Researcher: The target is a cytotoxic translational repressor of a toxin-antitoxin stability system, from Bacteria.
Target sequence: MLPENVQNLLIALKKDIEANGPIRGNWPNFSALSNNQYHCHLKKGHPSFVAIWEVMDKEIRLIEVIYAGTQEKAPY
Starting binder, a 74-residue minibinder and our first baseline: DKEEILKAARKVHKALVKALEKAGGKKARKAISFLDSTLDFLEDIVDDEDDDTSEESLISFIKISLITLIEMLA

The predicted pose of the binder on its target:
């Protein structure tokens, strides 16, 4: 489904978000999509791959990756 | 200096892969795949002329990659 290298990078991203919070500017093309949704790029090219995560509840720090896949199919 | 950081990352990668190849097994093979993916990503970041990634960001990425690797091997 996802390329193995994208899967590996997603493992690192999830760990980084879990350890350090949702503002992860150390990842390429990081930006906020909304007040509670963020994205970064995991692979350049055609197709390019992106990840999107959402802060579900800031007080309990519930953060979920809600999309990982091609930029073309991304829900934004 | 971003190129010096990448140079150090390449040296660490080479040493870790060599040790994991010697150790062998399913965990080691997954760890090598992970290390290859993260080094390739670092090289792409450094080579990207329109990317303003700081040295701090590169170091931060390397640190989280190594922490993740340690957990994979535990």
């Amino acid at each position: 489904m996802l390329p193995e290298n994208v899967q590996n990078l997603l493992i690192a991203l999830k760990k980084d978000i879990e350890a350090n919070g949702p503002i992860r500017g150390n990842w390429p093309n990081f930006s906020a999509l909304s007040n509670n949704q963020y994205h970064c790029h995991l692979k350049k090219g055609h197709p390019s791959f992106v990840a999107i995560w959402e802060v579900m509840d800031k007080e309990i720090r519930l953060i979920e990756v809600i999309y990982a896949g091609t930029q073309e199919k991304a829900p934004y | 200096d971003k190129e010096e950081i990448l140079k150090a990352a390449r040296k660490v990668h080479k040493a870790l892969v060599k040790a994991l190849e010697k150790a062998g097994g399913k965990k080691a093979r997954k760890a090598i795949s992970f290390l290859d993916s993260t080094l390739d990503f670092l090289e792409d970041i450094v080579d990207d002329e329109d990317d303003d990634t700081s040295e701090e960001s590169l170091i931060s990425f390397i640190k989280i990659s190594l922490i993740t690797l340690i957990e994979m091997l535990a």

Modeller: Every effect on binding I describe comes from a computed interface score, and the structures are modelled too; nothing here has been measured.

Researcher: Take the variant with F61->A and I67->A, both on the binder's helix 3. In terms of binding, is it an improvement or a regression over the baseline?

Modeller: A regression, and a large one in the predictions, so the baseline stays. In the baseline, F61 lies against the target's W27, while I67 only grazes K15. A61 just brushes N26, and A67 has no lasting contact. Losses spread to unchanged residues: F41 leaves L42, I45 leaves P28, and S60 drops its H-bond to N26. Alanine is probably too small to replace the aromatic ring at 61, though the two mutations aren't separated.

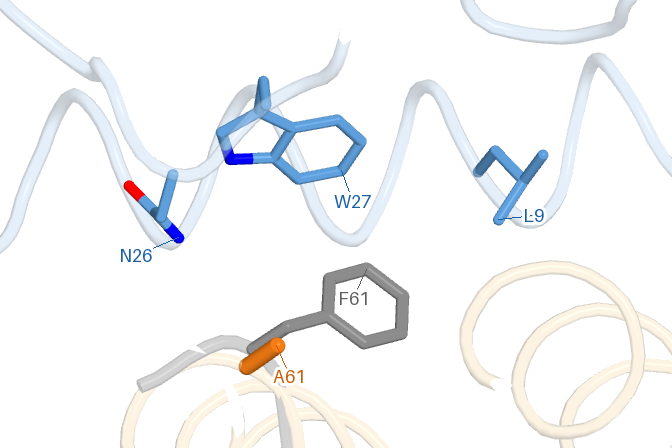
Close-up of F61->A, with the old side chain in gray, the new one in orange and the target's L9, N26 and W27 in blue. In every panel, a dashed line is a polar contact in that particular model; the text follows the consensus of the predictions, so the two can differ.

Researcher: If S33->Y and F34->D on helix 2 were made together with D48->S in the loop after it, would you call the result a stronger or weaker binder?

Modeller: Much weaker, by prediction; the baseline is unchanged. S33 normally H-bonds to the target's E4 and N8, with its backbone also bonding to N8. F34 sits against N8 and A12, and D48 forms a salt bridge with K44. The variant's modelled placement is too uncertain to read any new contacts. One likely problem is D34, which puts a charge where a hydrophobic ring was, but three mutations share this result.

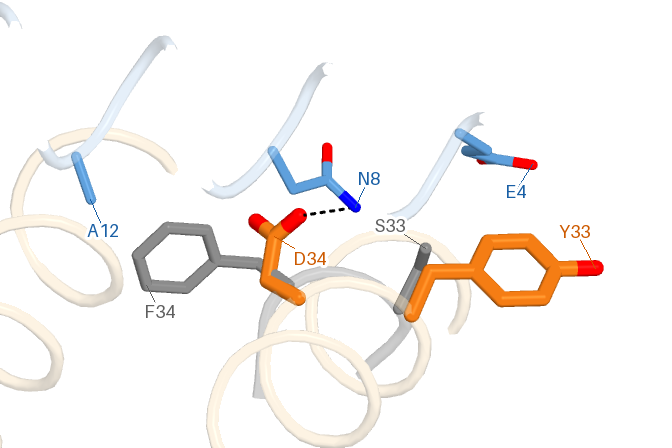
Close-up of S33->Y and F34->D, with the target's E4, N8 and A12.

Researcher: With I64->T and E71->D, both on helix 3, is binding to the target tightened or loosened?

Modeller: Loosened, according to the model, and the baseline stands. I64 rests on the target's K15 and D16. T64 keeps D16, adding an H-bond to it, but loses K15. At 71, the shorter aspartate retains both the packing and the salt bridge with K15. That makes the smaller, more polar T64 the likelier weak point, though the pair was only scored together.

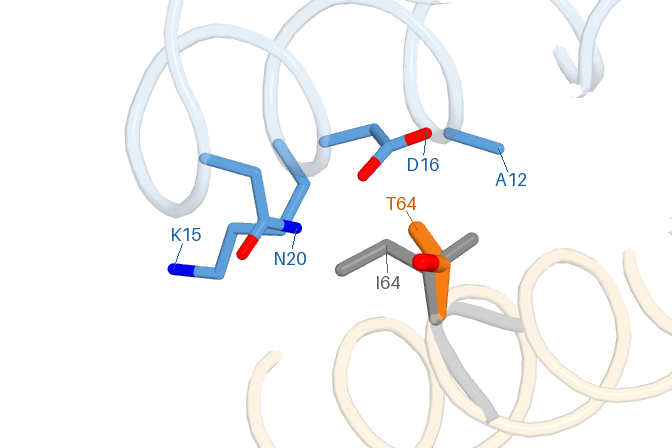
Close-up of I64->T, with the target's A12, K15, D16 and N20.

Researcher: What would you expect S37->L plus T38->I, neighbours on helix 2, to do to the strength of binding, if anything?

Modeller: Weaken it severely, the predictions say, so neither mutation is carried forward. S37 touches the target's N5 and N8 and H-bonds to N8; T38 has only a light contact with L9. The model can't place this variant reliably, so its contacts stay unknown. Leucine can't make the side-chain H-bonds that serine can, which may be part of the trouble beside two asparagines.

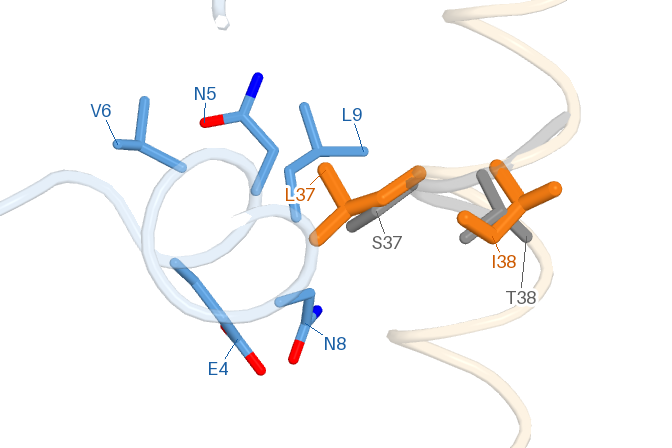
Close-up of S37->L and T38->I, the variant laid onto the earlier design's pose, with the target's E4, N5, V6, N8 and L9.

Researcher: Choose one label for F34->Y with F41->I, both on helix 2: beneficial, detrimental or neutral.

Modeller: Detrimental, with a large predicted loss; we keep the baseline. F34 covers the target's N8 and A12, while F41 reaches L9, W27, P28 and L42. Again there is no dependable pose to show what replaces those contacts. I41 remains hydrophobic but lacks an aromatic ring, a plausible handicap beside W27. The result can't be pinned on either mutation.

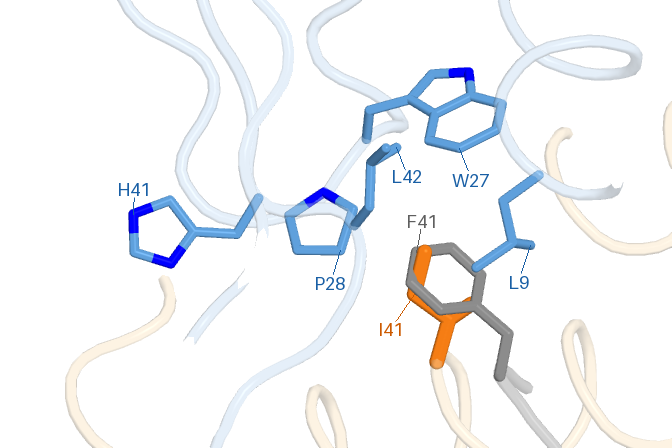
Close-up of F41->I, with the target's L9, W27, P28, H41 and L42.

Researcher: Now T38->M on helix 2 with E71->D on helix 3. Is that variant an improvement or a regression over the baseline?

Modeller: An improvement, as predicted, so M38 and D71 both enter the new baseline. T38 barely met the target's L9; M38 settles against A12. D71 keeps the packing and salt bridge with K15 that E71 had. Elsewhere, F61 adds N26 and I67 adds K15, while F41 gives up L42 and S60 stops packing against N26 but keeps its H-bond. The longer, more hydrophobic methionine may help, though its effect isn't isolated from D71's.

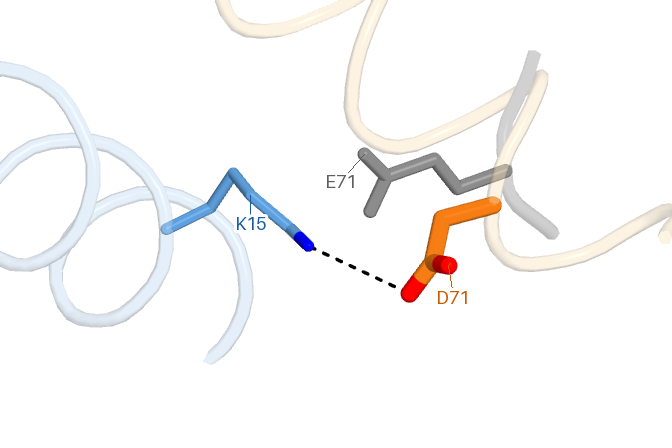
Close-up of E71->D, with the target's K15.

Researcher: If S57->G, F61->L and I64->T were made on helix 3, would the result be a stronger or weaker binder?

Modeller: Neither; its predicted binding is comparable, and the baseline remains. S57 lies against the target's N26, which G57 merely skims. L61 keeps F61's contacts with N26 and W27. T64 trades K15 for A12, while holding D16 and H-bonding to it. M38 also gains L9, F41 regains L42, and S60 again packs against N26. Leucine's hydrophobic bulk seems an adequate stand-in at 61 in this combination, and the gains may offset the losses.

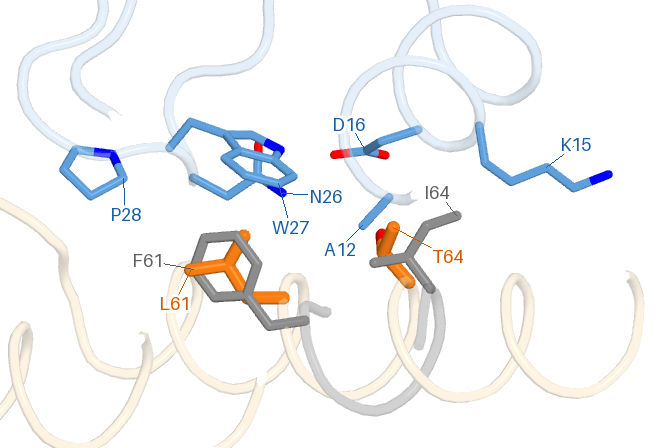
Close-up of F61->L and I64->T, with the target's A12, K15, D16, N26, W27 and P28.

Researcher: With F34->A and F41->T on helix 2, is binding tightened or loosened?

Modeller: Loosened, and greatly, in the model's view; the baseline holds. A34 still meets the target's N8 but loses A12. T41 keeps L9 and P28 and adds a side-chain H-bond to the backbone of L42, yet it loses W27. S37 swaps N8 for L9, M38 loses A12 and I67 loses K15, against small gains by S60 at N26 and T68 at A12. Two large aromatic side chains have become small ones, and the new H-bond apparently doesn't compensate.

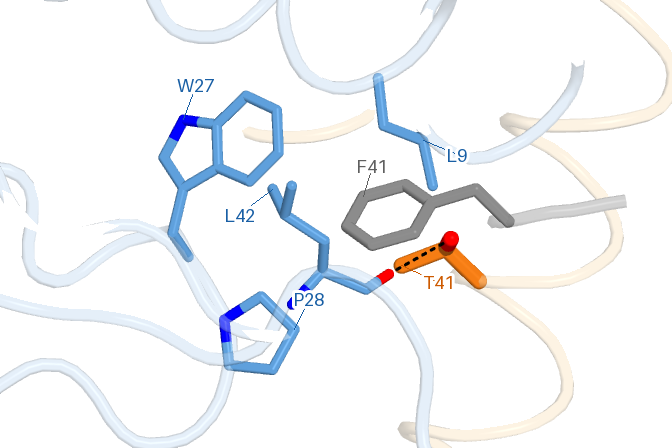
Close-up of F41->T, with the target's L9, W27, P28 and L42.

Researcher: What would you expect F41->V on helix 2 and F61->Q on helix 3 to do to the strength of binding?

Modeller: Weaken it, on the computed ranking, so both phenylalanines stay. V41 keeps the target's L9 and P28 but not W27. Q61 still covers N26 and W27, and its side chain H-bonds to the backbone of N26. S37 gains L9, D44 gains K44 and S60 packs against N26, but S60 loses its H-bond there and I67 loses K15. Valine's smaller, non-aromatic side chain is a reasonable suspect, though Q61 could contribute.

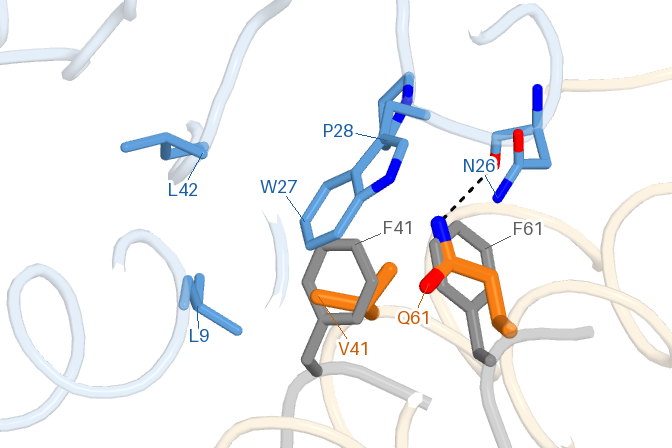
Close-up of F41->V and F61->Q, with the target's L9, N26, W27, P28 and L42.

Researcher: Label this one beneficial, detrimental or neutral: F34->H on helix 2, D51->Y in the following loop and S60->T on helix 3.

Modeller: Neutral; the predicted strength is about the same, and the baseline isn't replaced. H34 only skims the target's N8 and loses A12, while T60 gives up S60's H-bond to N26 for faint contact with D16 and N26. Against that, D51 had slight contact with P28 and K44, whereas Y51 packs against P28 and H-bonds through its side chain to the backbone of N26. I64 also picks up A12. The larger tyrosine's contacts may be offsetting the losses.

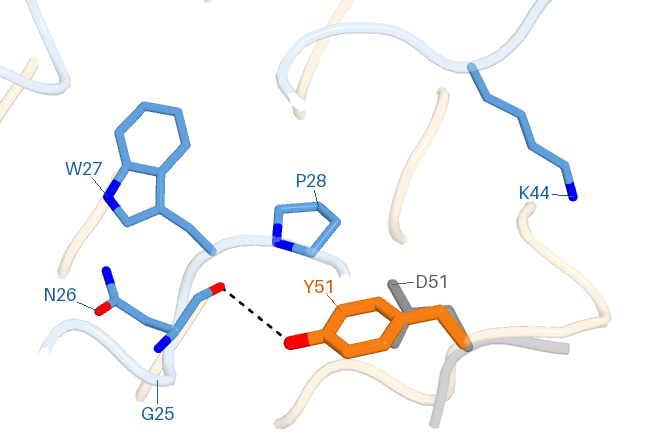
Close-up of D51->Y, with the target's G25, N26, W27, P28 and K44.

Researcher: Consider F34->Y on helix 2 with D71->K on helix 3. Is it an improvement or a regression over the baseline?

Modeller: A regression, predicted to be large; D71 and F34 are retained. Y34 keeps the target's N8 and A12. K71, however, loses both the packing and the salt bridge with K15, and makes no steady contact. T68 gains K15 while I67 loses it. Putting a positive lysine near another lysine is the likeliest fault, although Y34 isn't cleared.

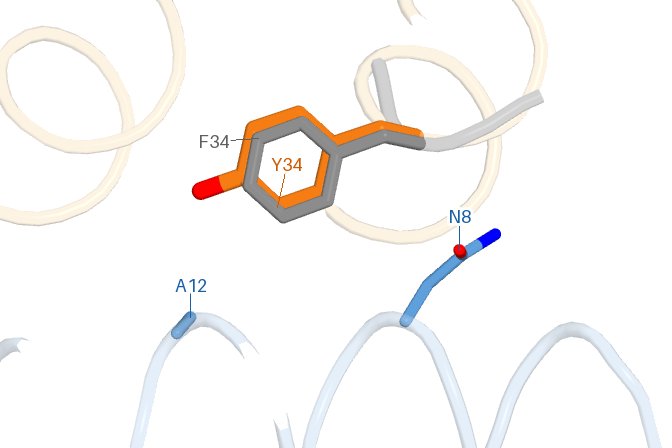
Close-up of F34->Y, with the target's N8 and A12.

Researcher: If F34->H and F41->L on helix 2 were combined with I64->L on helix 3, would you call the result stronger or weaker?

Modeller: Weaker, by prediction, and the baseline continues. H34 has only faint contact with the target's N8 and A12. L41 preserves contacts with L9, W27 and P28. L64 exchanges K15 for A12 and W27 while keeping D16. S37 gains L9 and I67 loses K15. H34 was tolerated in another combination, so it may not be the sole cause; losing the aromatic ring at 41 could matter, but the contacts don't settle it.

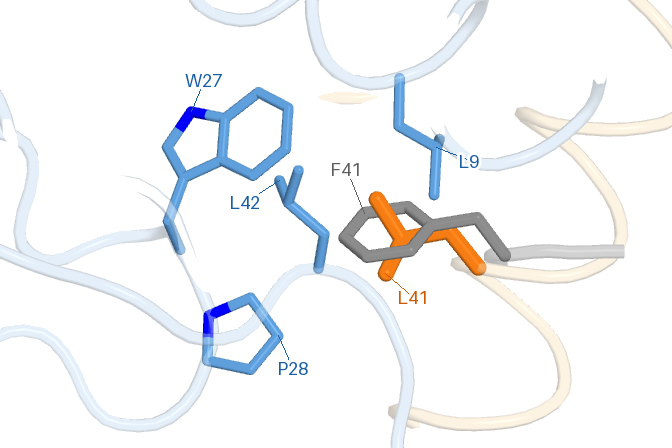
Close-up of F41->L, with the target's L9, W27, P28 and L42.

Researcher: With F34->H on helix 2 and F61->D on helix 3, is binding tightened or loosened?

Modeller: Loosened by a wide margin, the predictions suggest, leaving the baseline in place. F34 rests on the target's N8 and A12, and F61 on N26 and W27. The variant's pose isn't trustworthy enough to say what H34 and D61 touch. A charged aspartate is a poor substitute for a hydrophobic ring beside W27, which may explain much of the drop.

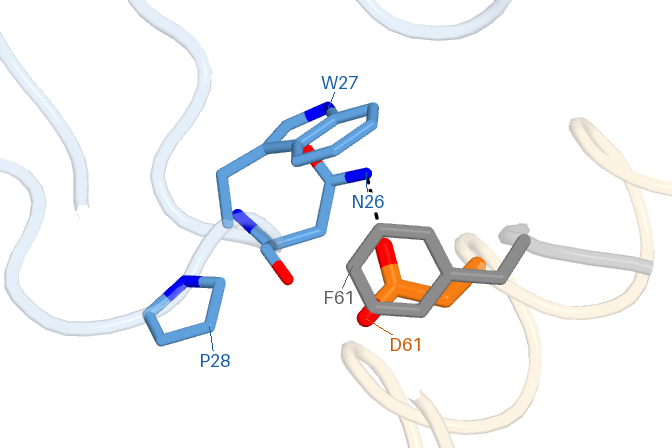
Close-up of F61->D, with the target's N26, W27 and P28.

Researcher: What would you expect from S33->F, S37->D and F41->P, all on helix 2?

Modeller: Much weaker predicted binding, so none is kept. The baseline's S33 H-bonds to the target's E4 and N8, S37 contacts N5 and H-bonds to N8, and F41 covers L9, W27 and P28. No reliable placement emerges for the variant. Proline tends to disrupt helices, so P41 may harm the binder's own fold, but the other two changes could also hurt.

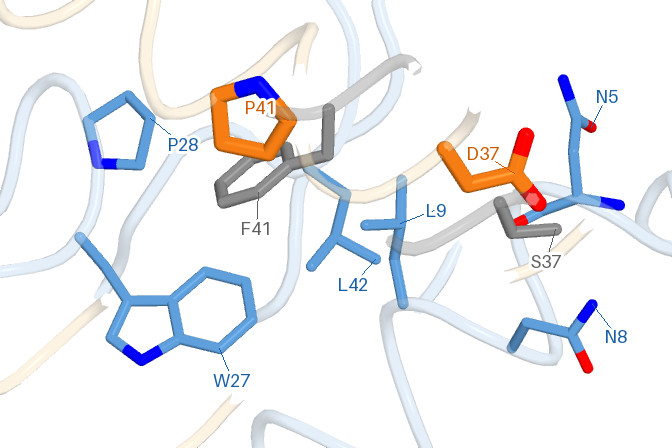
Close-up of S37->D and F41->P, with the target's N5, N8, L9, W27, P28 and L42.

Researcher: Choose a label for D51->S in the loop, with T68->V and L69->V on helix 3: beneficial, detrimental or neutral.

Modeller: Beneficial, according to the predictions; S51, V68 and V69 all join the baseline. D51's slight contacts with the target's P28 and K44 disappear. T68 only brushed I11, A12 and K15, but V68 packs firmly against I11 and K15. Position 69 has no steady contact before or after. F34 gains I11, while D71 stops packing against K15 but keeps its salt bridge. Valine is more hydrophobic than threonine, which plausibly suits I11, though the three mutations aren't separated.

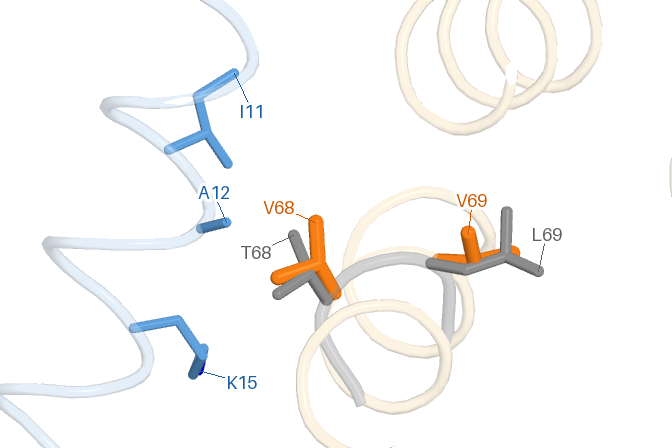
Close-up of T68->V and L69->V, with the target's I11, A12 and K15.

Researcher: Does S37->K on helix 2 with I64->L on helix 3 count as an improvement or a regression over this baseline?

Modeller: A regression, and a severe one as modelled; the baseline is untouched. S37 sits against the target's N5 and N8, with an H-bond to N8, and I64 covers A12, K15 and D16. The replacement contacts can't be read from so uncertain a pose. Lysine is much longer than serine and charged, so it may not fit the same space, but L64 changes too.

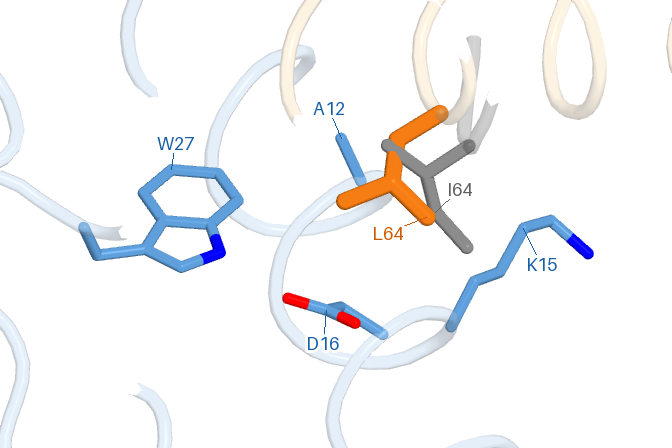
Close-up of I64->L, with the target's A12, K15, D16 and W27.

Researcher: If V12->L on helix 1, K30->R on helix 2 and T53->V in the loop were made, would the binder be stronger or weaker?

Modeller: Neither; the prediction puts it level with the baseline, which stays. Positions 12 and 30 have no steady target contact before or after. T53 grazes the target's N26, while V53 packs against P28. That one extra hydrophobic contact seems to add little overall.

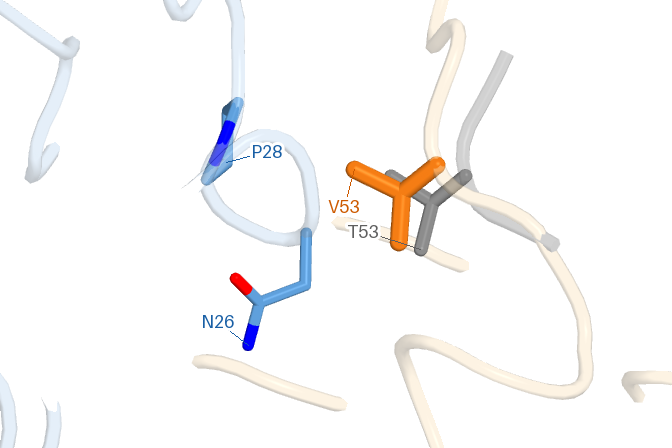
Close-up of T53->V, with the target's N26 and P28.

Researcher: With F41->L on helix 2 and I64->A on helix 3, is binding tightened or loosened?

Modeller: Loosened, with a large predicted drop, so the baseline survives. L41 still reaches the target's L9, W27 and P28. A64 loses all of I64's contacts with A12, K15 and D16. S60 also loses its H-bond to N26, F61 leaves N26 and I67 leaves K15. Alanine's small side chain probably leaves a gap at 64, though L41 may add to the loss.

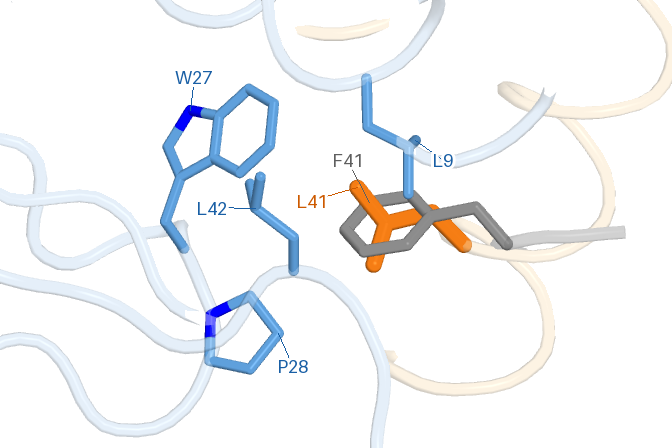
Close-up of F41->L, with the target's L9, W27, P28 and L42.

Researcher: Which design is best overall, then?

Modeller: The baseline carrying T38->M, D51->S, T68->V, L69->V and E71->D, which is predicted to bind better than the starting design.
Final binder: DKEEILKAARKVHKALVKALEKAGGKKARKAISFLDSMLDFLEDIVDDEDSDTSEESLISFIKISLIVVIDMLA

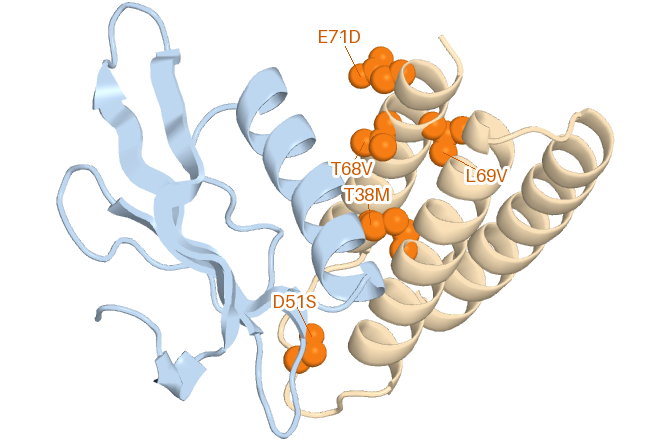
The whole final complex, with the target in pale blue, the binder in pale orange and the side chains that differ from the start as orange spheres.

Researcher: What does this target want from a binder?

Modeller: The predictions favor a hydrophobic centre framed by polar contacts. At 41, keep phenylalanine against L9, W27 and P28: I, T, V, L and P all appear in weaker-ranked variants, though never alone. At 61, F is the safe choice; L held level in one combination, while A, Q and D accompanied losses.

Position 64 favors isoleucine over A12, K15 and D16. Threonine gave mixed results, and leucine and alanine came only with losses. At 34, phenylalanine is the cautious choice: histidine held level once, but D, Y and A appeared only in much weaker variants. Methionine at 38 and valine at 68 look promising for hydrophobic contact, without proof that either drives its variant's gain.

For the polar edge, keep serines at 33 and 37 near E4, N5 and N8; every replacement tried there came with a large predicted loss. Keep an acid at 71 to pair with K15, and avoid lysine there. D48 pairs with K44 and is worth keeping, though its one replacement was never isolated. Positions 57 and 60 seem more forgiving, since glycine and threonine respectively appeared in variants that held level.